The target is VR68_01980, a bacterial protein of the UPF0102 family.

Target sequence: MYLTRERISLGRAGEEYAAKYLQKRGFRIVERNFRCKLGELDIVARDGPFLVFTEVRSMTGKAFGSPQESITDKKKKKLRQVAQFYAKFRNVGDTPMRFDVVAITADSGGNVIKLDHIVNAL

Its site spans a helix (Gln23 to Arg25) with the following Gly26 and Phe27, a turn between strands (Asp47 to Phe50), the strand residue Arg98, and the C-terminal stretch from Ile118 to Ala121. All structures and binding outcomes here are computed, and none has been measured.

The binder is a nanobody, numbered sequentially rather than by an antibody scheme.

Starting design: QVQLVESGGGLVQAGGSLRLSCAASGSISKIIMMGWYRQAPGKQREVVATSGSGGKKYYADSVKGRFTISRDNDKNTVDLQMNNLKPEDTADYYCRALEKGRGGHYYDYWGQGTQVTVSS

Predicted structure:
Amino acid sequence: MYLTRERISLGRAGEEYAAKYLQKRGFRIVERNFRCKLGELDIVARDGPFLVFTEVRSMTGKAFGSPQESITDKKKKKLRQVAQFYAKFRNVGDTPMRFDVVAITADSGGNVIKLDHIVNAL
Amino acid sequence: QVQLVESGGGLVQAGGSLRLSCAASGSISKIIMMGWYRQAPGKQREVVATSGSGGKKYYADSVKGRFTISRDNDKNTVDLQMNNLKPEDTADYYCRALEKGRGGHYYDYWGQGTQVTVSS
């Protein structure tokens, strides 16, 4: 239970950090934490012509290998289904879509020590 | 390793024109998009214009009709013709390229920037 609270808190801080990172690189945040019956999307943003769905991964403690490696094939399929639903639900038209991963590693004090942005990760 | 080199920035009076140029050096296999972004002091970086696959172009609303992007796929260059410049166009302008790598991931390259100052 205590670990669950720390993960939730780090997850929210990680998503905020990721949103600021993307904005600093010229992305326009469209929507955050979209939910539907099929699942959820962490960050929906525009990067020029692209509609970009960004999955945010946050980790604490020692540095791991590649945090983006923890996205399973099942999760990838789910993200694509939710994104297709999103595009129809929001009537976004015929726009190129892309999936990115932002992986954030923080120390035990909550300080970000590493950010990996993997463009077109799916 | 790929480097993007910008040129053409400078000081210009309002109503004037500038042409920015960006060249990609090194070995690049497939460029998905090249474009120009800008950042004014104290503001967040924003897209200005991009040229993507098939020659599709994107312009921010604030520059439509005034700026024209062009790309030379053989030379891996992208230019931005900026006409009817306004003081609010004052910013550092950054070239960007997305390259499709093996396995489908994109490599994201940024230039060091060139400054454009538009005086009234």

Its framework residues Tyr37, Gln44, Arg45 and Val47 meet the target's helix end and turn, with Tyr37 hydrogen bonding to target Asp47. CDR2 covers the turn through Thr50 and Tyr58. From CDR3, Arg96 reaches Asp47, while Gly104, His105 and Tyr106 follow the target's C-terminal stretch. This design is the first baseline.

## Mutant 1

R96E/L98F, both in CDR3, gives a far poorer predicted binder, with no reliable pose. Binder Arg96 forms a salt bridge with target Asp47, despite lying near target Arg98, and glutamate would turn that attraction into repulsion. Binder Leu98 only grazes target Phe50, Arg98 and Val119, so the effect of enlarging it is less clear.

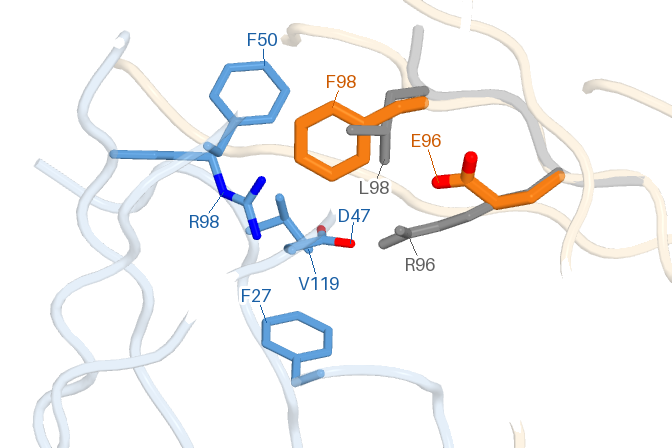
R96E/L98F laid onto the baseline pose near target Asp47, Phe50 and Arg98, with old side chains gray, new ones orange and target residues blue. Only one of the repeated predictions is pictured each time, with dashes for its possible hydrogen bonds; only those that persist from model to model count as bonds in the text.

## Mutant 2

With M33V/L98I, predicted affinity is much lower, and the complex cannot be modelled confidently. Met33 in CDR1 only brushes target Pro49 and Phe50, and Leu98 is similarly peripheral. Such light contacts hardly explain the loss, though β-branched replacements might disturb the nanobody's own packing.

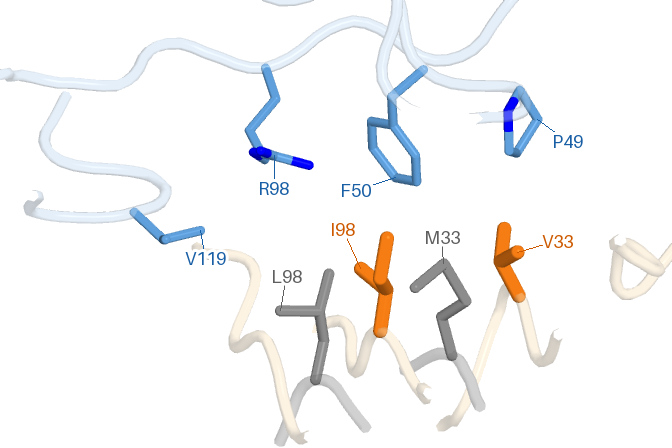
M33V/L98I near target Pro49, Phe50, Arg98 and Val119.

## Mutant 3

L98K/Y106Q scores below the baseline in predicted binding. Binder Tyr106 had packed against target Arg98, Val119 and Asn120, pairing backbones with Val119. The nanobody now sits differently: Lys98 and Gln106 both touch target Pro96 and hydrogen bond to the backbone of Met97, and Gln106 also bonds to that of Thr95. These polar contacts apparently do not make up for the original arrangement.

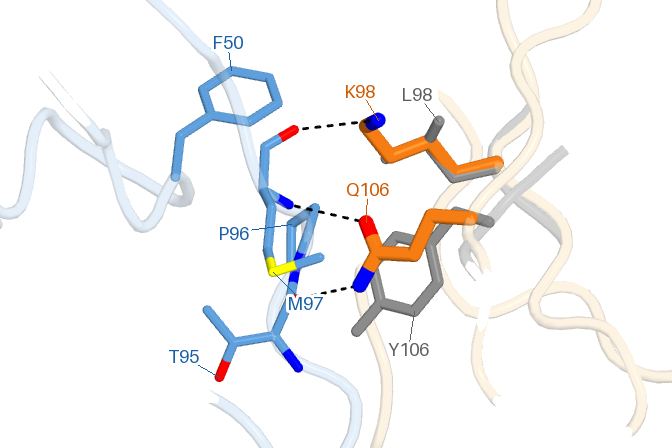
L98K/Y106Q, with the old binder laid onto the new pose, near target Thr95, Pro96 and Met97.

## Mutant 4

G104L/Y106K is expected to be a much weaker binder, and its placement is uncertain. Binder Gly104 makes a backbone hydrogen bond to target Asn120, which may rely on glycine's conformational freedom. Lysine at 106 would replace a ring lying against target Arg98 with a like charge. Either could be responsible.

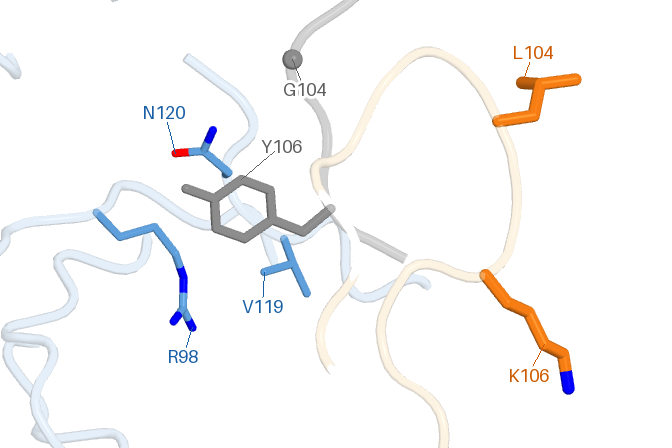
G104L/Y106K laid onto the baseline pose, by target Arg98, Val119 and Asn120.

## Mutant 5

L98P/G104P is expected to hurt badly, and no dependable pose emerges. Proline restricts the backbone and has no amide hydrogen to donate. Two of them could well reshape CDR3, including the bond from Gly104 to target Asn120.

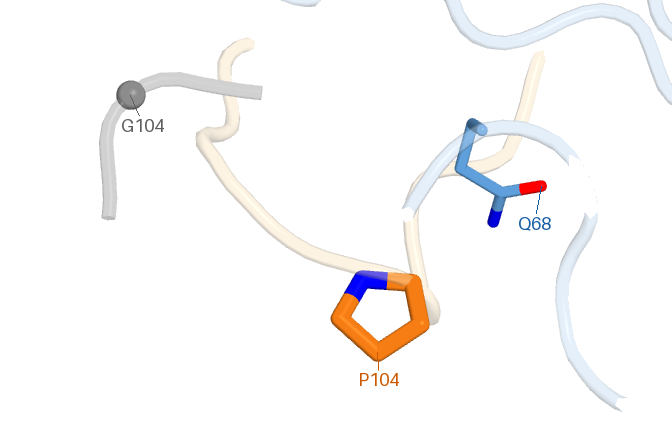
G104P laid onto the baseline pose, near target Gln68.

## Mutant 6

Predicted affinity is far lower for Y58F/R96Q, which finds no convincing pose. Phenylalanine keeps the ring that binder Tyr58 rests on target Gly48 and Pro49, whereas glutamine cannot form the salt bridge to target Asp47. The lost charge is the likelier cause.

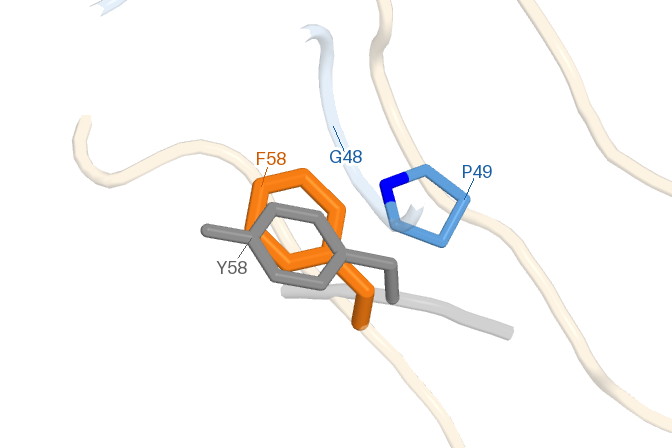
Y58F beside target Gly48 and Pro49.

## Mutant 7

S29T/K100D is a better predicted binder and becomes the baseline. Neither position 29 in CDR1 nor position 100 in CDR3 touches the target steadily, before or after, so the contacts leave the gain unexplained.

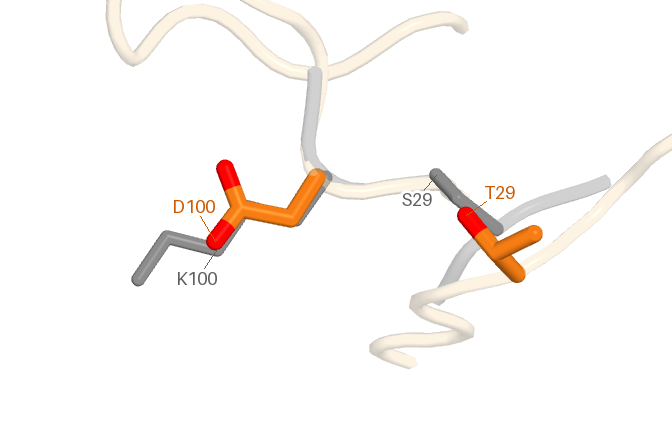
S29T/K100D, with no target residue close enough to draw.

## Mutant 8

R96M/L98Y falls far below the new baseline in predicted affinity. The pose shifts: Met96 merely skims target Phe50, while Tyr98 packs against target Phe50 and Pro96 and hydrogen bonds to the Met97 backbone. The added aromatic packing seems a poor exchange for the salt bridge to target Asp47.

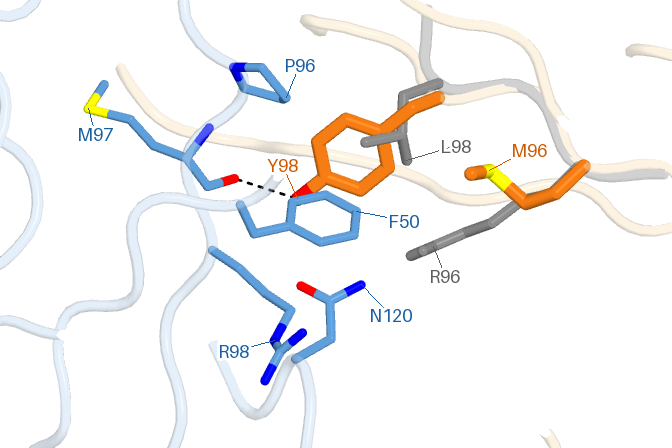
R96M/L98Y, with the old binder laid onto the new pose, near target Phe50, Pro96, Met97 and Arg98.

## Mutant 9

G104K/D108A makes a much poorer predicted binder, without a trustworthy pose. Binder Asp108 has only slight contact with target Val119, though it may help shape CDR3. Lysine at 104 again puts a side chain on the residue that bonds to target Asn120, and could distort the loop there.

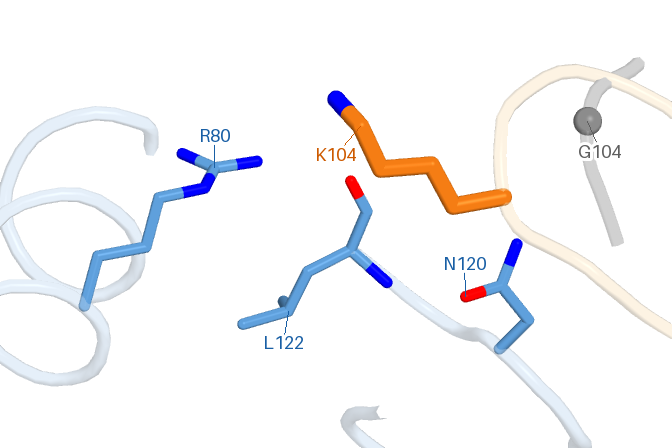
G104K laid onto the baseline pose, near target Arg80, Asn120 and Leu122.

## Mutant 10

For I28T/R102S, predicted affinity drops sharply and the docking becomes uncertain. Neither Ile28 in CDR1 nor Arg102 in CDR3 has a consistent target contact, so the interface offers no explanation. An effect on loop shape is possible.

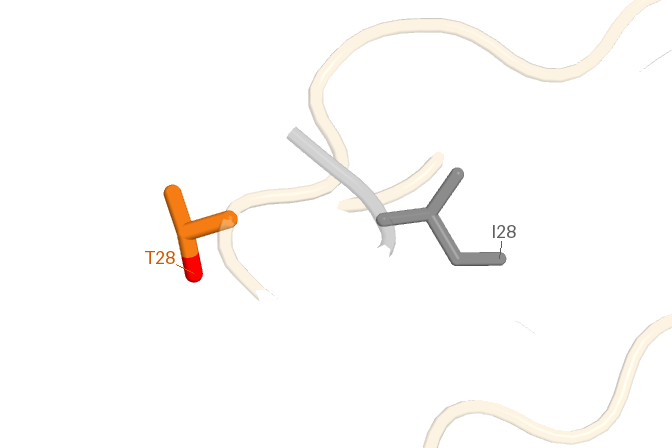
I28T laid onto the baseline pose, with no target residue close enough to draw.

## Mutant 11

I32D/Y106N is expected to bind far more weakly, with no reliable placement. Aspartate puts a charge where Ile32 in CDR1 lightly touches the hydrophobic target Phe50. Asparagine is probably too small and polar to reproduce the packing of Tyr106 across target Arg98, Val119 and Asn120.

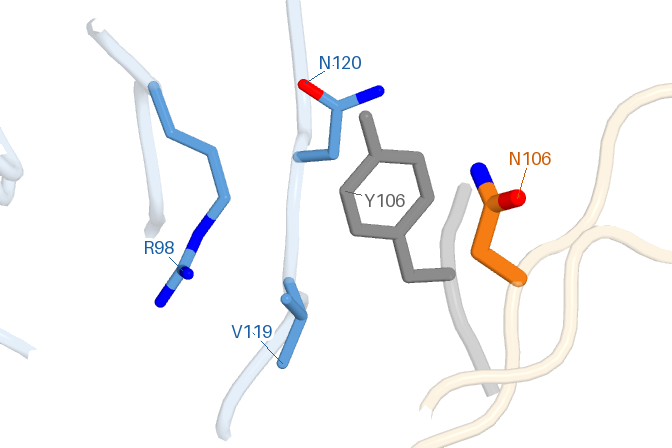
Y106N laid onto the baseline pose, by target Arg98, Val119 and Asn120.

## Mutant 12

Y58Q/G104S scores far below the baseline in predicted binding and yields no credible pose. Glutamine removes the ring covering target Gly48 and Pro49, and even serine may restrict the backbone that bonds to target Asn120. The two effects cannot be separated.

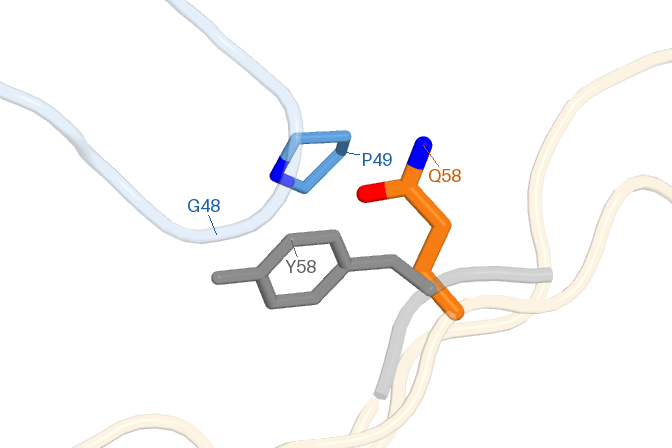
Y58Q beside target Gly48 and Pro49.

## Mutant 13

G52L/D100A is expected to be a stronger binder and is carried forward as the baseline. Gly52 in CDR2 had no lasting contact, but Leu52 packs against target Pro49 and Phe50, nonpolar neighbors well suited to leucine. Position 100 still makes no steady contact. The new packing is the natural explanation, although the alanine may contribute.

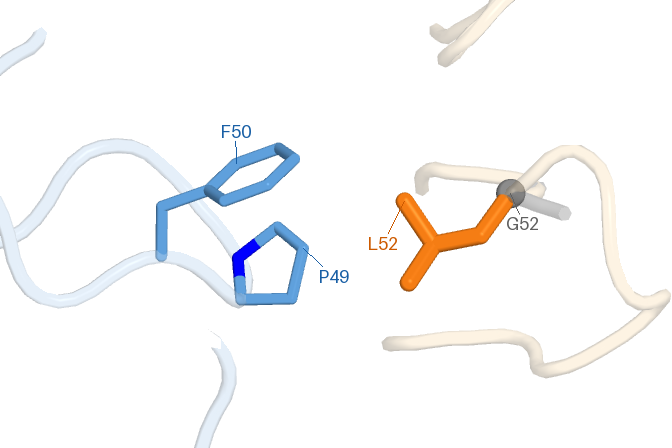
G52L beside target Pro49 and Phe50.

## Mutant 14

G55S/Y58F leaves predicted affinity about the same, so the baseline stays. Position 55 in CDR2 remains without steady contact, and Phe58 covers target Gly48 and Pro49 as tyrosine did. Elsewhere, binder Arg45 loses its packing on target Arg25. The hydroxyl at 58 looks dispensable, which points further toward R96Q as the problem in mutant 6.

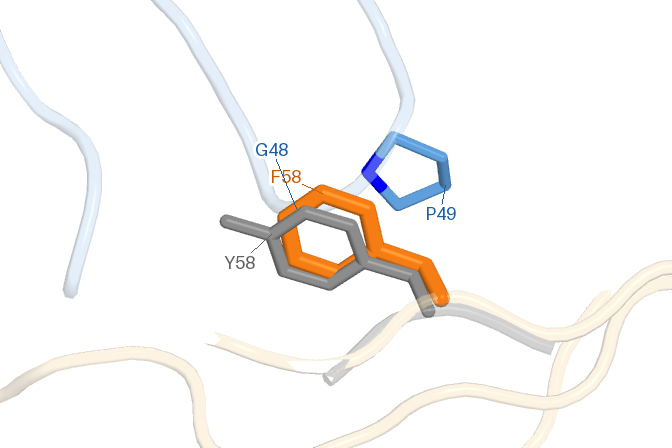
Y58F next to target Gly48 and Pro49.

## Mutant 15

I32R/Y106L is a far poorer predicted binder. Arg32 packs on target Phe50 more than isoleucine did. Leu106 keeps the backbone pairing with target Val119 and the packing on Val119 and Asn120, but no longer lies against target Arg98. Losing that contact may be costly, as may placing a charge at 32.

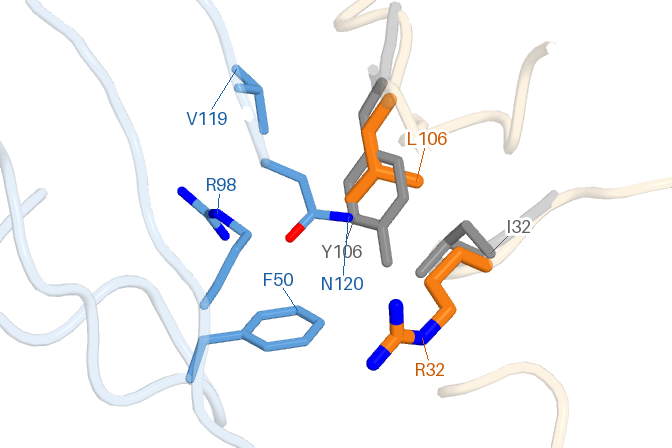
I32R/Y106L near target Phe50, Arg98, Val119 and Asn120.

## What this target wants

The best design is mutant 13, which differs from the start by S29T/G52L/K100A. Its predicted affinity is much higher than the starting design's, and its interface is modelled with confidence.

Final design: QVQLVESGGGLVQAGGSLRLSCAASGSITKIIMMGWYRQAPGKQREVVATSLSGGKKYYADSVKGRFTISRDNDKNTVDLQMNNLKPEDTADYYCRALEAGRGGHYYDYWGQGTQVTVSS

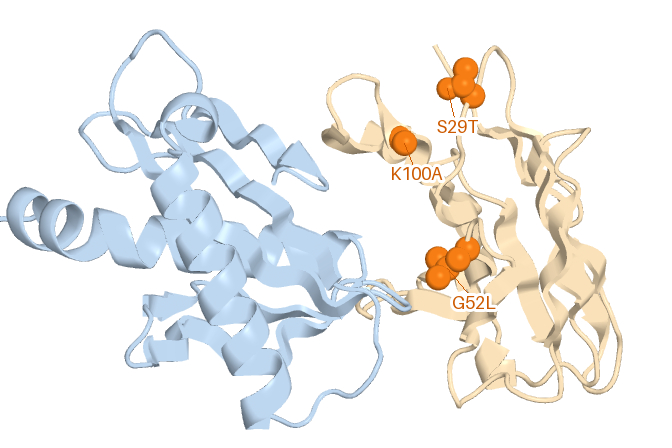
The final complex, with the target pale blue, the binder pale orange and side chains that differ from the start as orange spheres.

Because changes came in pairs, the preferences at single positions are inferences. The predictions favor arginine at binder position 96 to pair with target Asp47, which also hydrogen bonds to binder Tyr37. Over the target's Gly48, Pro49 and Phe50, they favor nonpolar cover: an aromatic ring at 58 and leucine at 52, alongside Val47 and Thr50. Binder Arg45 and Trp110 pack against target Arg25 at the helix end.

Along the target's C-terminal stretch, the predictions favor glycine at 104 for the backbone bond to Asn120, His105 against Ile118 and Ala121, and tyrosine at 106, which pairs backbones with Val119 while reaching Arg98.

They disfavor neutralizing or reversing the charge at binder position 96, adding a side chain at 104, removing the ring at 58 or 106, and placing a charge at 32. Every mutant that replaced binder Leu98 is also predicted to be weaker, so even lightly contacting positions deserve caution.